The target was a transcriptional regulator of the BadM/Rrf2 family from Frankia, possibly just one domain of the full protein.

Target sequence: MHLTQSTDLALRALMLTATREDRLTVRDLSKALDVPLTHMAKIVQRLQRLDLVVTVRGRTGGVLLAPGATQVTVGHIVRALEGTDEFVSCDGPPCPLRCACRLRPLLRRAQENFLVTLDEVTLAELTDEPAGELLRSLAPPVR

Starting nanobody: DVQLVESGGGLVQPGGSLRLSCAASESIADVFLMAWYRQGPGEQRELVAVIRSSGSTNYADSVKGRFTISRDNAKNMVYLLMSNLRPEDTAVYYCNRDGGGPWGQGTQVTVSS

Modelled complex:
């Protein structure tokens, strides 16, 4: 199973933000995660639309977790970012899987098992030490 | 589980140098964060240095300017070059990936006259 790069980066941004009590700018996140500023901005915008972060405008602005976001499961976040579509697509004609009725149910079950496994872990738990300290080291000190 | 094996520690006099090595059992090319930690006698494990997949680094203030973390993806190795060593650098040094476990055995560095 393979998460999109966008989902992977969104999870990393959430994890880093979860380690902080203060606001992080989009530029802070971009530098910490080695992602171009414009790409990070799109990721943050998507996370905001999903109510996982809150952004504040202005010179003291930045990004922080939405209320309660630390208790959201990784499985919930992945479903929100990847959608409910099957991981394996038969889009485009001709689709060789049209005749593989046995394969689609197995792949659907594997996908659900993957997501259910991720439901066992919250965002807060992903930042348990020592990962929390390592993530905090990537960004400027709290001020 | 990825296995990390640290080596290169030893006894050295103050002002001396050592290079620590970390051999990973799986590729580190796509690992976002590789790090060195250390644990002195009776102390908690502390972060020493971090290197991102991009090659950019961060250091603890206590070692900045003296220690250099590097990675060699072709050899699947992470290094810590320690210069101008001090007695307070005495510790077991551990390699780590992405802040996860399990920890290896570490390699002992002892700085003593």
């Amino acid at each position: 199973m393979h998460l999109t790069q966008s989902t992977d980066l969104a999870l990393r941004a959430l994890m880093l933000t979860a380690t902080r009590e203060d606001r992080l700018t989009v530029r802070d996140l971009s530098k910490a995660l080695d992602v171009p500023l414009t790409h990070m901005a799109k990721i943050v915008q998507r996370l905001q639309r999903l109510d996982l972060v809150v952004t504040v405008r202005g010179r003291t602005g930045g990004v922080l977790l939405a209320p309660g976001a630390t208790q959201v499961t990784v499985g919930h976040i992945v479903r929100a970012l990847e959608g409910t579509d099957e991981f394996v697509s038969c889009d485009g004609p001709p689709c060789p899987l049209r005749c593989a009725c046995r394969l689609r149910p197995l792949l659907r079950r594997a996908q659900e098992n993957f997501l259910v496994t991720l439901d066992e872990v919250t965002l807060a738990e992903l930042t348990d030490e020592p990962a929390g300290e390592l993530l905090r080291s990537l960004a400027p000190p709290v001020r | 589980d990825v296995q990390l094996v640290e080596s290169g520690g030893g006894l050295v006099q103050p002002g001396g140098s050592l290079r620590l090595s970390c051999a990973a059992s799986e590729s580190i090319a796509d690992v976002f964060l590789m790090a060195w930690y250390r644990q002195g006698p009776g102390e908690q494990r502390e972060l020493v240095a971090v290197i991102r997949s991009s090659g950019s680094t961060n250091y603890a203030d206590s070692v900045k300017g003296r220690f250099t973390i590097s990675r060699d993806n072709a050899k699947n190795m992470v290094y810590l070059l320690m210069s101008n060593l001090r007695p307070e650098d005495t510790a077991v040094y551990y390699c780590n990936r992405d802040g996860g476990g399990p920890w290896g055995q570490g390699t002992q560095v002892t700085v003593s006259s």

The site was mostly helical, bringing together target R12, A32, L33 and the stretch from P130 to L138, with D34 in a loop alongside. Both chains are numbered sequentially here, not by an antibody scheme. All structures and binding effects were computed, and none of these nanobodies was ever made or assayed.

At the start, the binder's CDR1 residue F32 lay against target R12, L33 and L138, and its neighbor L33 against target L134 and L138. In CDR2, V50 met target L134, while R52, S54 and N58 supplied hydrogen bonds. Framework residues L47 and W103 rested on the target near L134 and at P130, respectively. Each variant was compared with its parent, the best design up to that point.

## Variant 1: A35P/R52F

A35P/R52F was predicted to be very harmful. In the parent, binder A35 in CDR1 grazed target L134, while binder R52 lay against target L138 and hydrogen-bonded to the backbone of A32 and L138. The variant could not be placed reliably on the target. Phenylalanine cannot make those side-chain hydrogen bonds, and proline can distort a β-strand, so either might have been responsible.

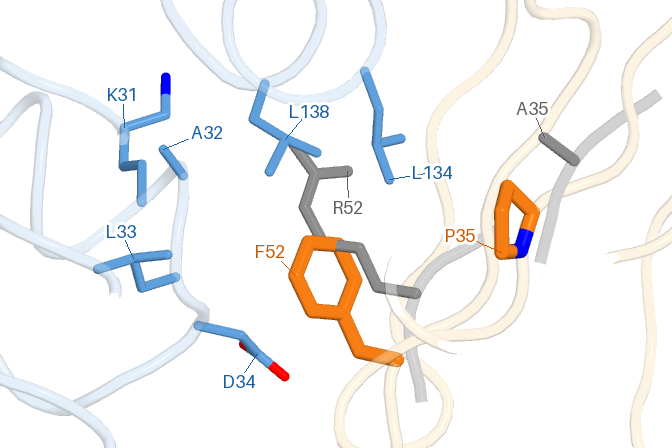
A35P/R52F near target A32, L33, L134 and L138, with old side chains in gray, new ones in orange and target residues in blue. Here and below, any dashes link polar atoms that lie close in one sampled model; the text counts only contacts that most of the models share.

## Variant 2: V50L/S56R

A large loss of affinity was expected from V50L/S56R, both in CDR2. Binder V50 had rested on target L134, and S56 had only brushed target D34. No dependable binding mode emerged. Leucine keeps the hydrophobic character of valine but reaches farther, so crowding was one possibility, though the paired substitutions could not be separated.

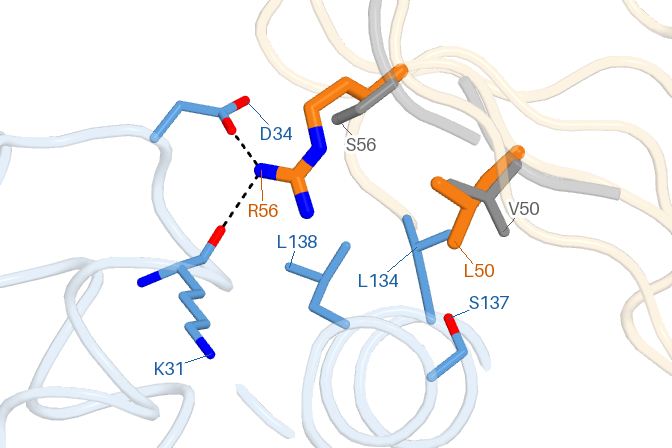
V50L/S56R beside target K31, D34, L134, S137 and L138.

## Variant 3: N58K

On its own, N58K was predicted to reduce affinity sharply. The binder's asparagine had hydrogen-bonded to the backbone of target S137, and with lysine the complex became uncertain. A long, flexible, charged side chain may have been a poor replacement for a short amide at that distance.

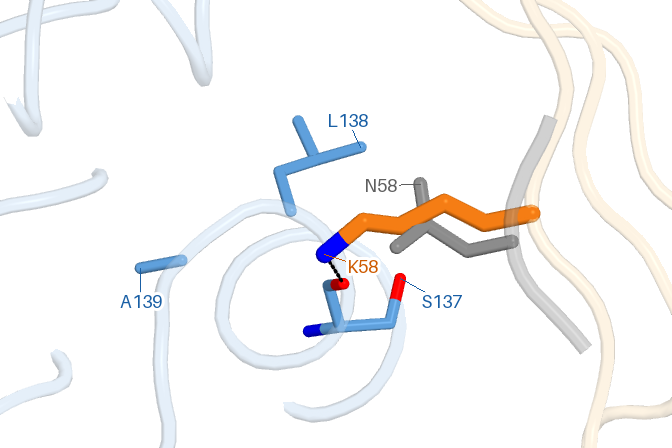
N58K next to target S137, L138 and A139.

## Variant 4: D98S

The CDR3 substitution D98S was predicted to do severe harm. Binder D98 had made only glancing contact with target A131 and L134, yet the variant had no trustworthy placement. Such light contact did not explain the result. The aspartate may have helped to shape the binder's own loop.

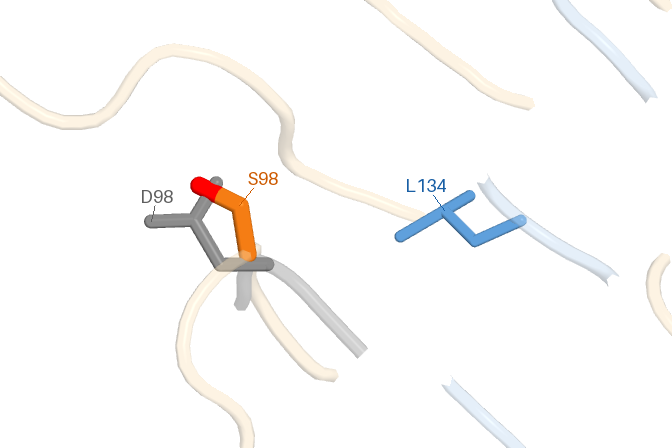
D98S near target L134, with the variant laid onto the parent's pose.

## Variant 5: V50F/S56K

V50F/S56K was expected to reduce affinity greatly. It put an aromatic ring where binder V50 had met target L134, and a positive charge where S56 had skimmed target D34. The modelling gave no clear arrangement of the two proteins. As in variant 2, a larger residue at position 50 came with a basic one at 56, leaving the cause open.

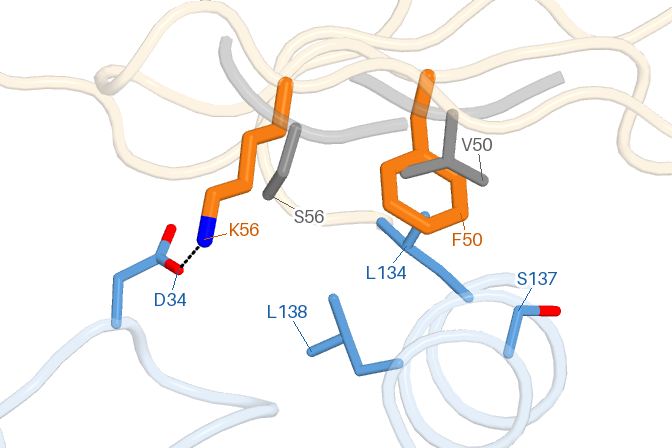
V50F/S56K with target D34, L134, S137 and L138.

## Variant 6: S53D

S53D was expected to enhance affinity. Binder S53 in CDR2 had no consistent contact with the target, whereas the aspartate formed a salt bridge with target R12. Elsewhere, binder A35 settled against target L134, and S56 gained a hydrogen bond to target D34. Pairing an idle position with a nearby opposite charge probably helped to anchor the loop. This variant became the parent.

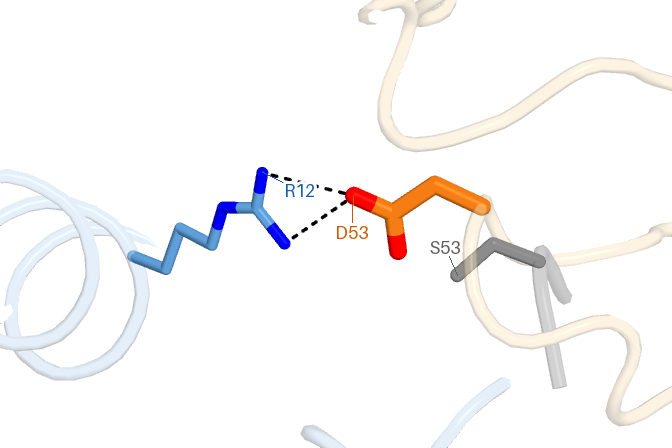
S53D alongside target R12.

## Variant 7: R52Q/T57A

The CDR2 pair R52Q/T57A was predicted to be helpful. Like the arginine before it, binder Q52 hydrogen-bonded to the backbone of target A32 and lay against L138, but it also reached target L33. Position 57 had no lasting target contact either way. The hydrogen bonds from binder S56 to target D34 and from binder N58 to target S137 were lost.

A shorter, neutral amide may have suited these leucines better than a charged arginine, but the gain belonged to the pair. Both substitutions were carried forward with S53D as the new parent.

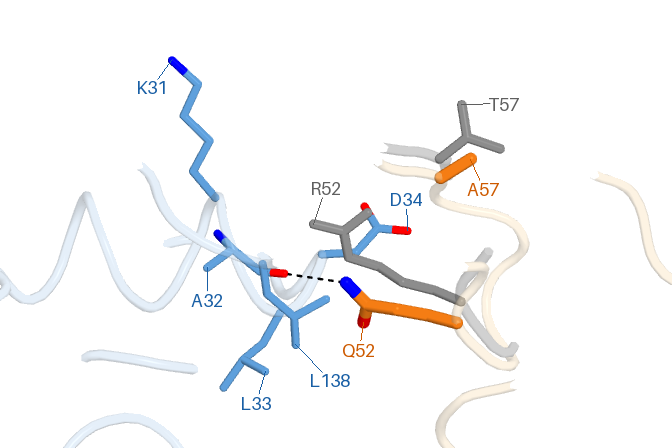
R52Q/T57A near target K31, A32, L33, D34 and L138.

## Variant 8: S56R

S56R was predicted to be harmless, with no real gain. Binder S56 had rested against target D34. Arginine kept that contact and added a salt bridge to D34 and a hydrogen bond to the backbone of target K31. The cost of ordering and desolvating a long side chain may have offset these bonds, and the parent was retained. This tolerance cast suspicion on V50L in variant 2, although that variant had a different parent.

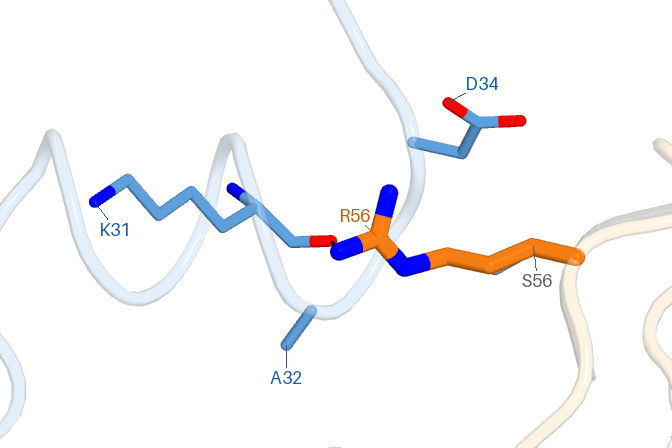
S56R beside target K31, A32 and D34.

## Variant 9: L33E

With L33E, predicted affinity fell steeply. Binder L33 had nestled against target L134 and L138, and the glutamate variant gave no credible complex. A carboxylate pressed against leucines gives up water without gaining a polar partner, which was the likely problem.

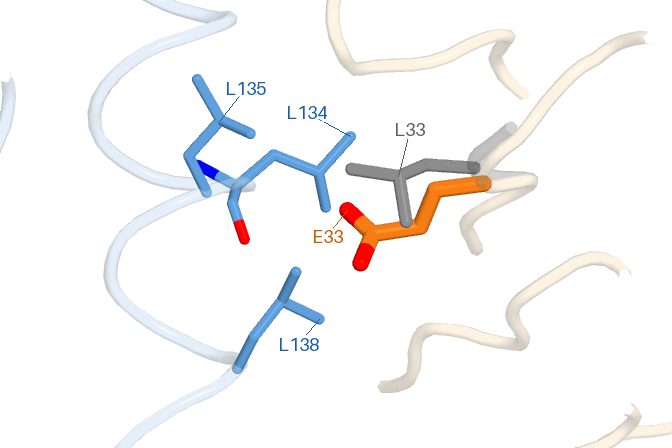
L33E near target L134, L135 and L138, with the variant overlaid on the parent's pose.

## Variant 10: V50D

V50D was also predicted to be highly harmful. In this parent, binder V50 touched both target L134 and L138. With aspartate, the binder's position could not be established. The inference matched that for variant 9: this hydrophobic patch offered nothing to compensate a buried charge.

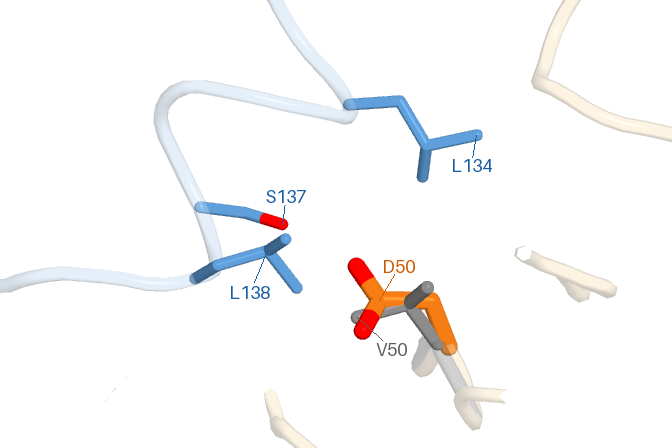
V50D shown on the parent's pose, near target L134, S137 and L138.

## Variant 11: Q52R/N58E

Q52R/N58E was expected to cut affinity substantially. The restored binder R52 kept the hydrogen bond to the backbone of target A32 but lacked glutamine's close contact with target L33 and L138. Binder E58, like the asparagine, only skirted target S137 and L138, and binder S56 lost its hold on target D34. Poorer packing at position 52 was a plausible cause, though the added charge at 58 could have contributed.

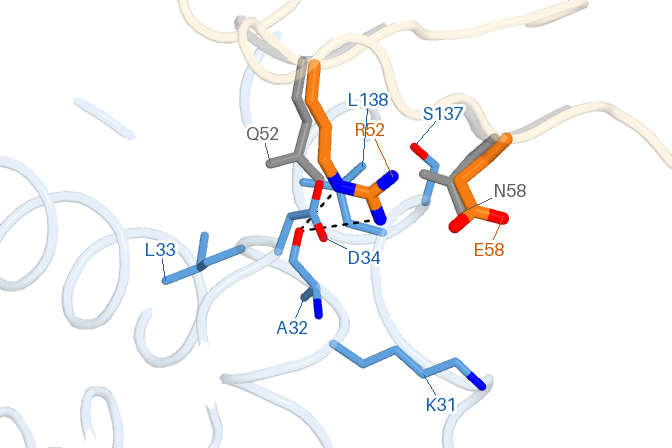
Q52R/N58E with target K31, A32, L33, D34, S137 and L138.

## Variant 12: F32Q/G99P

The prediction for F32Q/G99P was severe harm. Binder F32 had spanned target R12, L33 and L138, while G99 in CDR3 lightly touched target P130, A131 and L134. No reliable complex was obtained. Glutamine removed a broad nonpolar face and proline restricted a flexible backbone, and either could have unseated the binder.

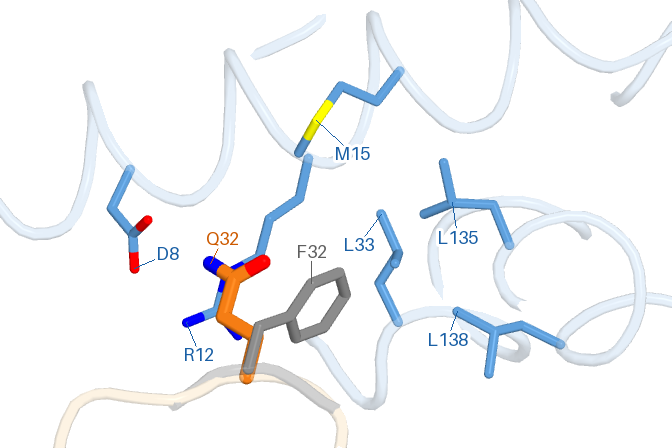
F32Q laid onto the parent's pose, among target D8, R12, M15, L33, L135 and L138.

## Variant 13: L33I/Q52R

L33I/Q52R was expected to lower affinity by a wide margin. Binder I33 still met target L134 and L138. R52 hydrogen-bonded to the backbone of target A32 and L138 and lay against L138, but lacked glutamine's contact with target L33.

Other contacts shifted too. Binder Y37 gained a hydrogen bond to target E133 and contact with L134, which binder V50 lost, and binder S56 traded packing against target D34 for a hydrogen bond. The extra hydrogen bonds apparently did not make up for the altered fit around the leucines.

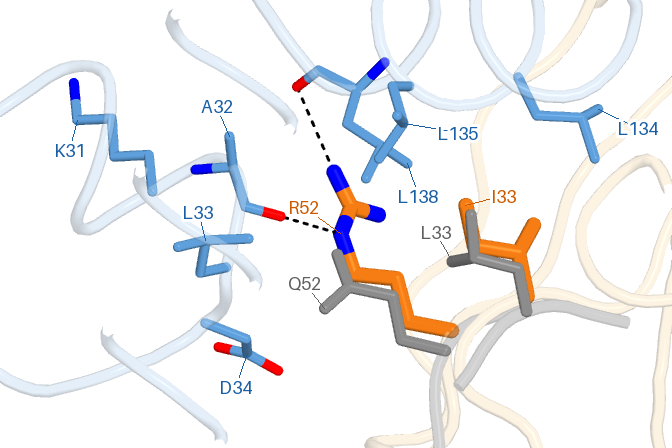
L33I/Q52R near target A32, L33, D34, L134, L135 and L138.

## Variant 14: S56P

S56P was predicted to be harmful. Proline still lay against target D34, but nearby binder S54 lost both its hydrogen bond and its close contact with that residue. New contacts formed from binder F32, L33 and N58 to target M15, L135 and L138, respectively, without offsetting the loss. Since arginine had been tolerated here, proline's constraint on the CDR2 backbone was a likelier cause than the removal of serine.

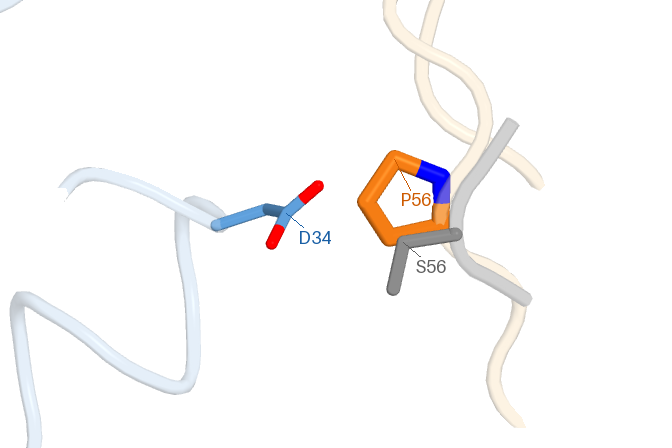
S56P next to target D34.

## Variant 15: A35S

A35S was expected to reduce affinity. Binder A35 had sat snugly against target L134, whereas serine made only marginal contact. The substitution added just a hydroxyl, which suggested that even modest polarity was unwelcome beside this leucine.

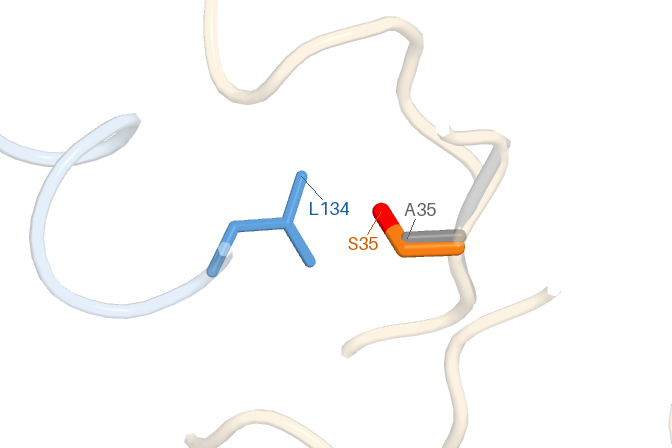
A35S beside target L134.

## Variant 16: D53E/S54R

For D53E/S54R, the predicted effect was harmful. Binder E53 kept the salt bridge to target R12 and, like the aspartate, sat close to the similarly charged target D8. Binder S54 had lain against target D34 and hydrogen-bonded to it, but R54 merely brushed target Q5, D34 and V35. Arginine may have been too long to pair with D34 from this position, although an effect of D53E could not be excluded.

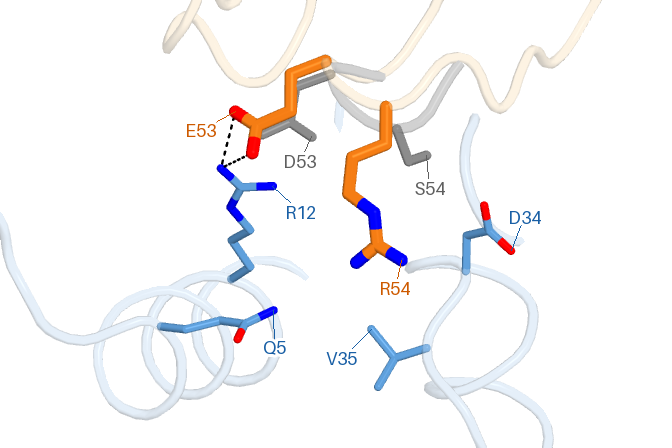
D53E/S54R with target Q5, R12, D34 and V35.

## Variant 17: F32L/G99V

A major drop in affinity was expected for F32L/G99V. Leucine replaced the binder ring that covered target R12, L33 and L138, and valine replaced the glycine skimming target P130, A131 and L134. The binding mode was left unresolved. Leucine may have been too small, or valine too bulky for CDR3. As in variant 12, both positions changed together, so neither could be blamed alone.

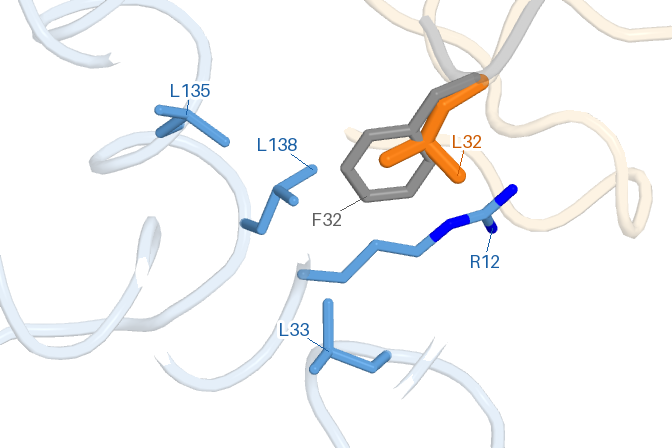
F32L overlaid on the parent's pose, near target R12, L33, L135 and L138.

## Variant 18: L33I

L33I alone was predicted to reduce affinity. Isoleucine kept the contacts with target L134 and L138, but binder V50 came away from L134, and binder S54 no longer sat closely against target D34. Binder Y37 and L47 gained contacts with target L134 and E133, respectively. Moving the side-chain branch nearer the backbone seemed to shift how the binder sat. The loss was smaller than in variant 13, implying that Q52R had added harm there.

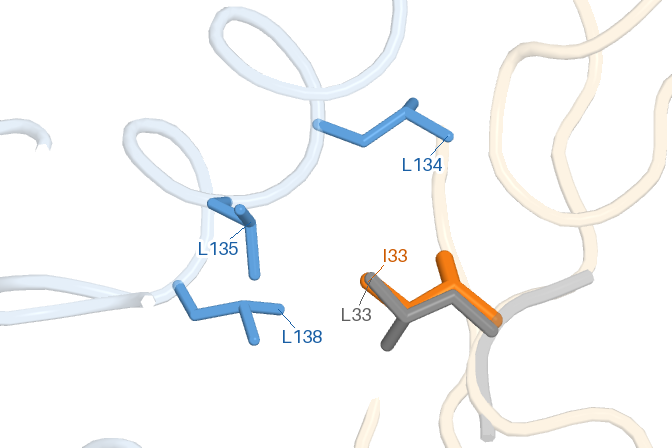
L33I near target L134, L135 and L138.

## What the predictions favored

The best design was variant 7, carrying R52Q/S53D/T57A. It was expected to have much higher affinity than the starting nanobody, although its modelled interface was only moderately confident.

Final sequence: DVQLVESGGGLVQPGGSLRLSCAASESIADVFLMAWYRQGPGEQRELVAVIQDSGSANYADSVKGRFTISRDNAKNMVYLLMSNLRPEDTAVYYCNRDGGGPWGQGTQVTVSS

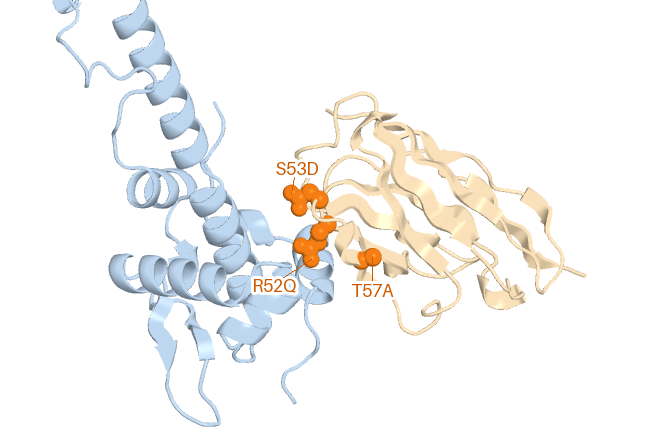
The final complex, with the target in pale blue, the binder in pale orange and side chains that differ from the start as orange spheres.

The predictions favored a closely fitted nonpolar surface over target L33, L134 and L138, supplied by binder F32, L33, A35, L47 and V50. Leucine was preferred to isoleucine at binder position 33, and alanine to serine at 35. Every variant that replaced F32 or enlarged V50 fared badly, though each also carried a second substitution.

Around that patch, the predictions favored compact polar side chains on the binder: glutamine at 52 to reach the backbone of target A32 while touching the leucines, aspartate at 53 to pair with target R12, and serine at 54 to hydrogen-bond to target D34. Support was most direct for D53, which was introduced alone. Position 56 accepted serine or arginine about equally.

The changes to avoid were acidic residues at binder positions 33 and 50, proline at 56, lysine at 58, serine at 98 and, on evidence from paired substitutions, a return to arginine at 52 or replacement of G99. Extra contacts were often not enough, and the predictions favored preserving the fit against the target's leucines while pairing a charge with its R12.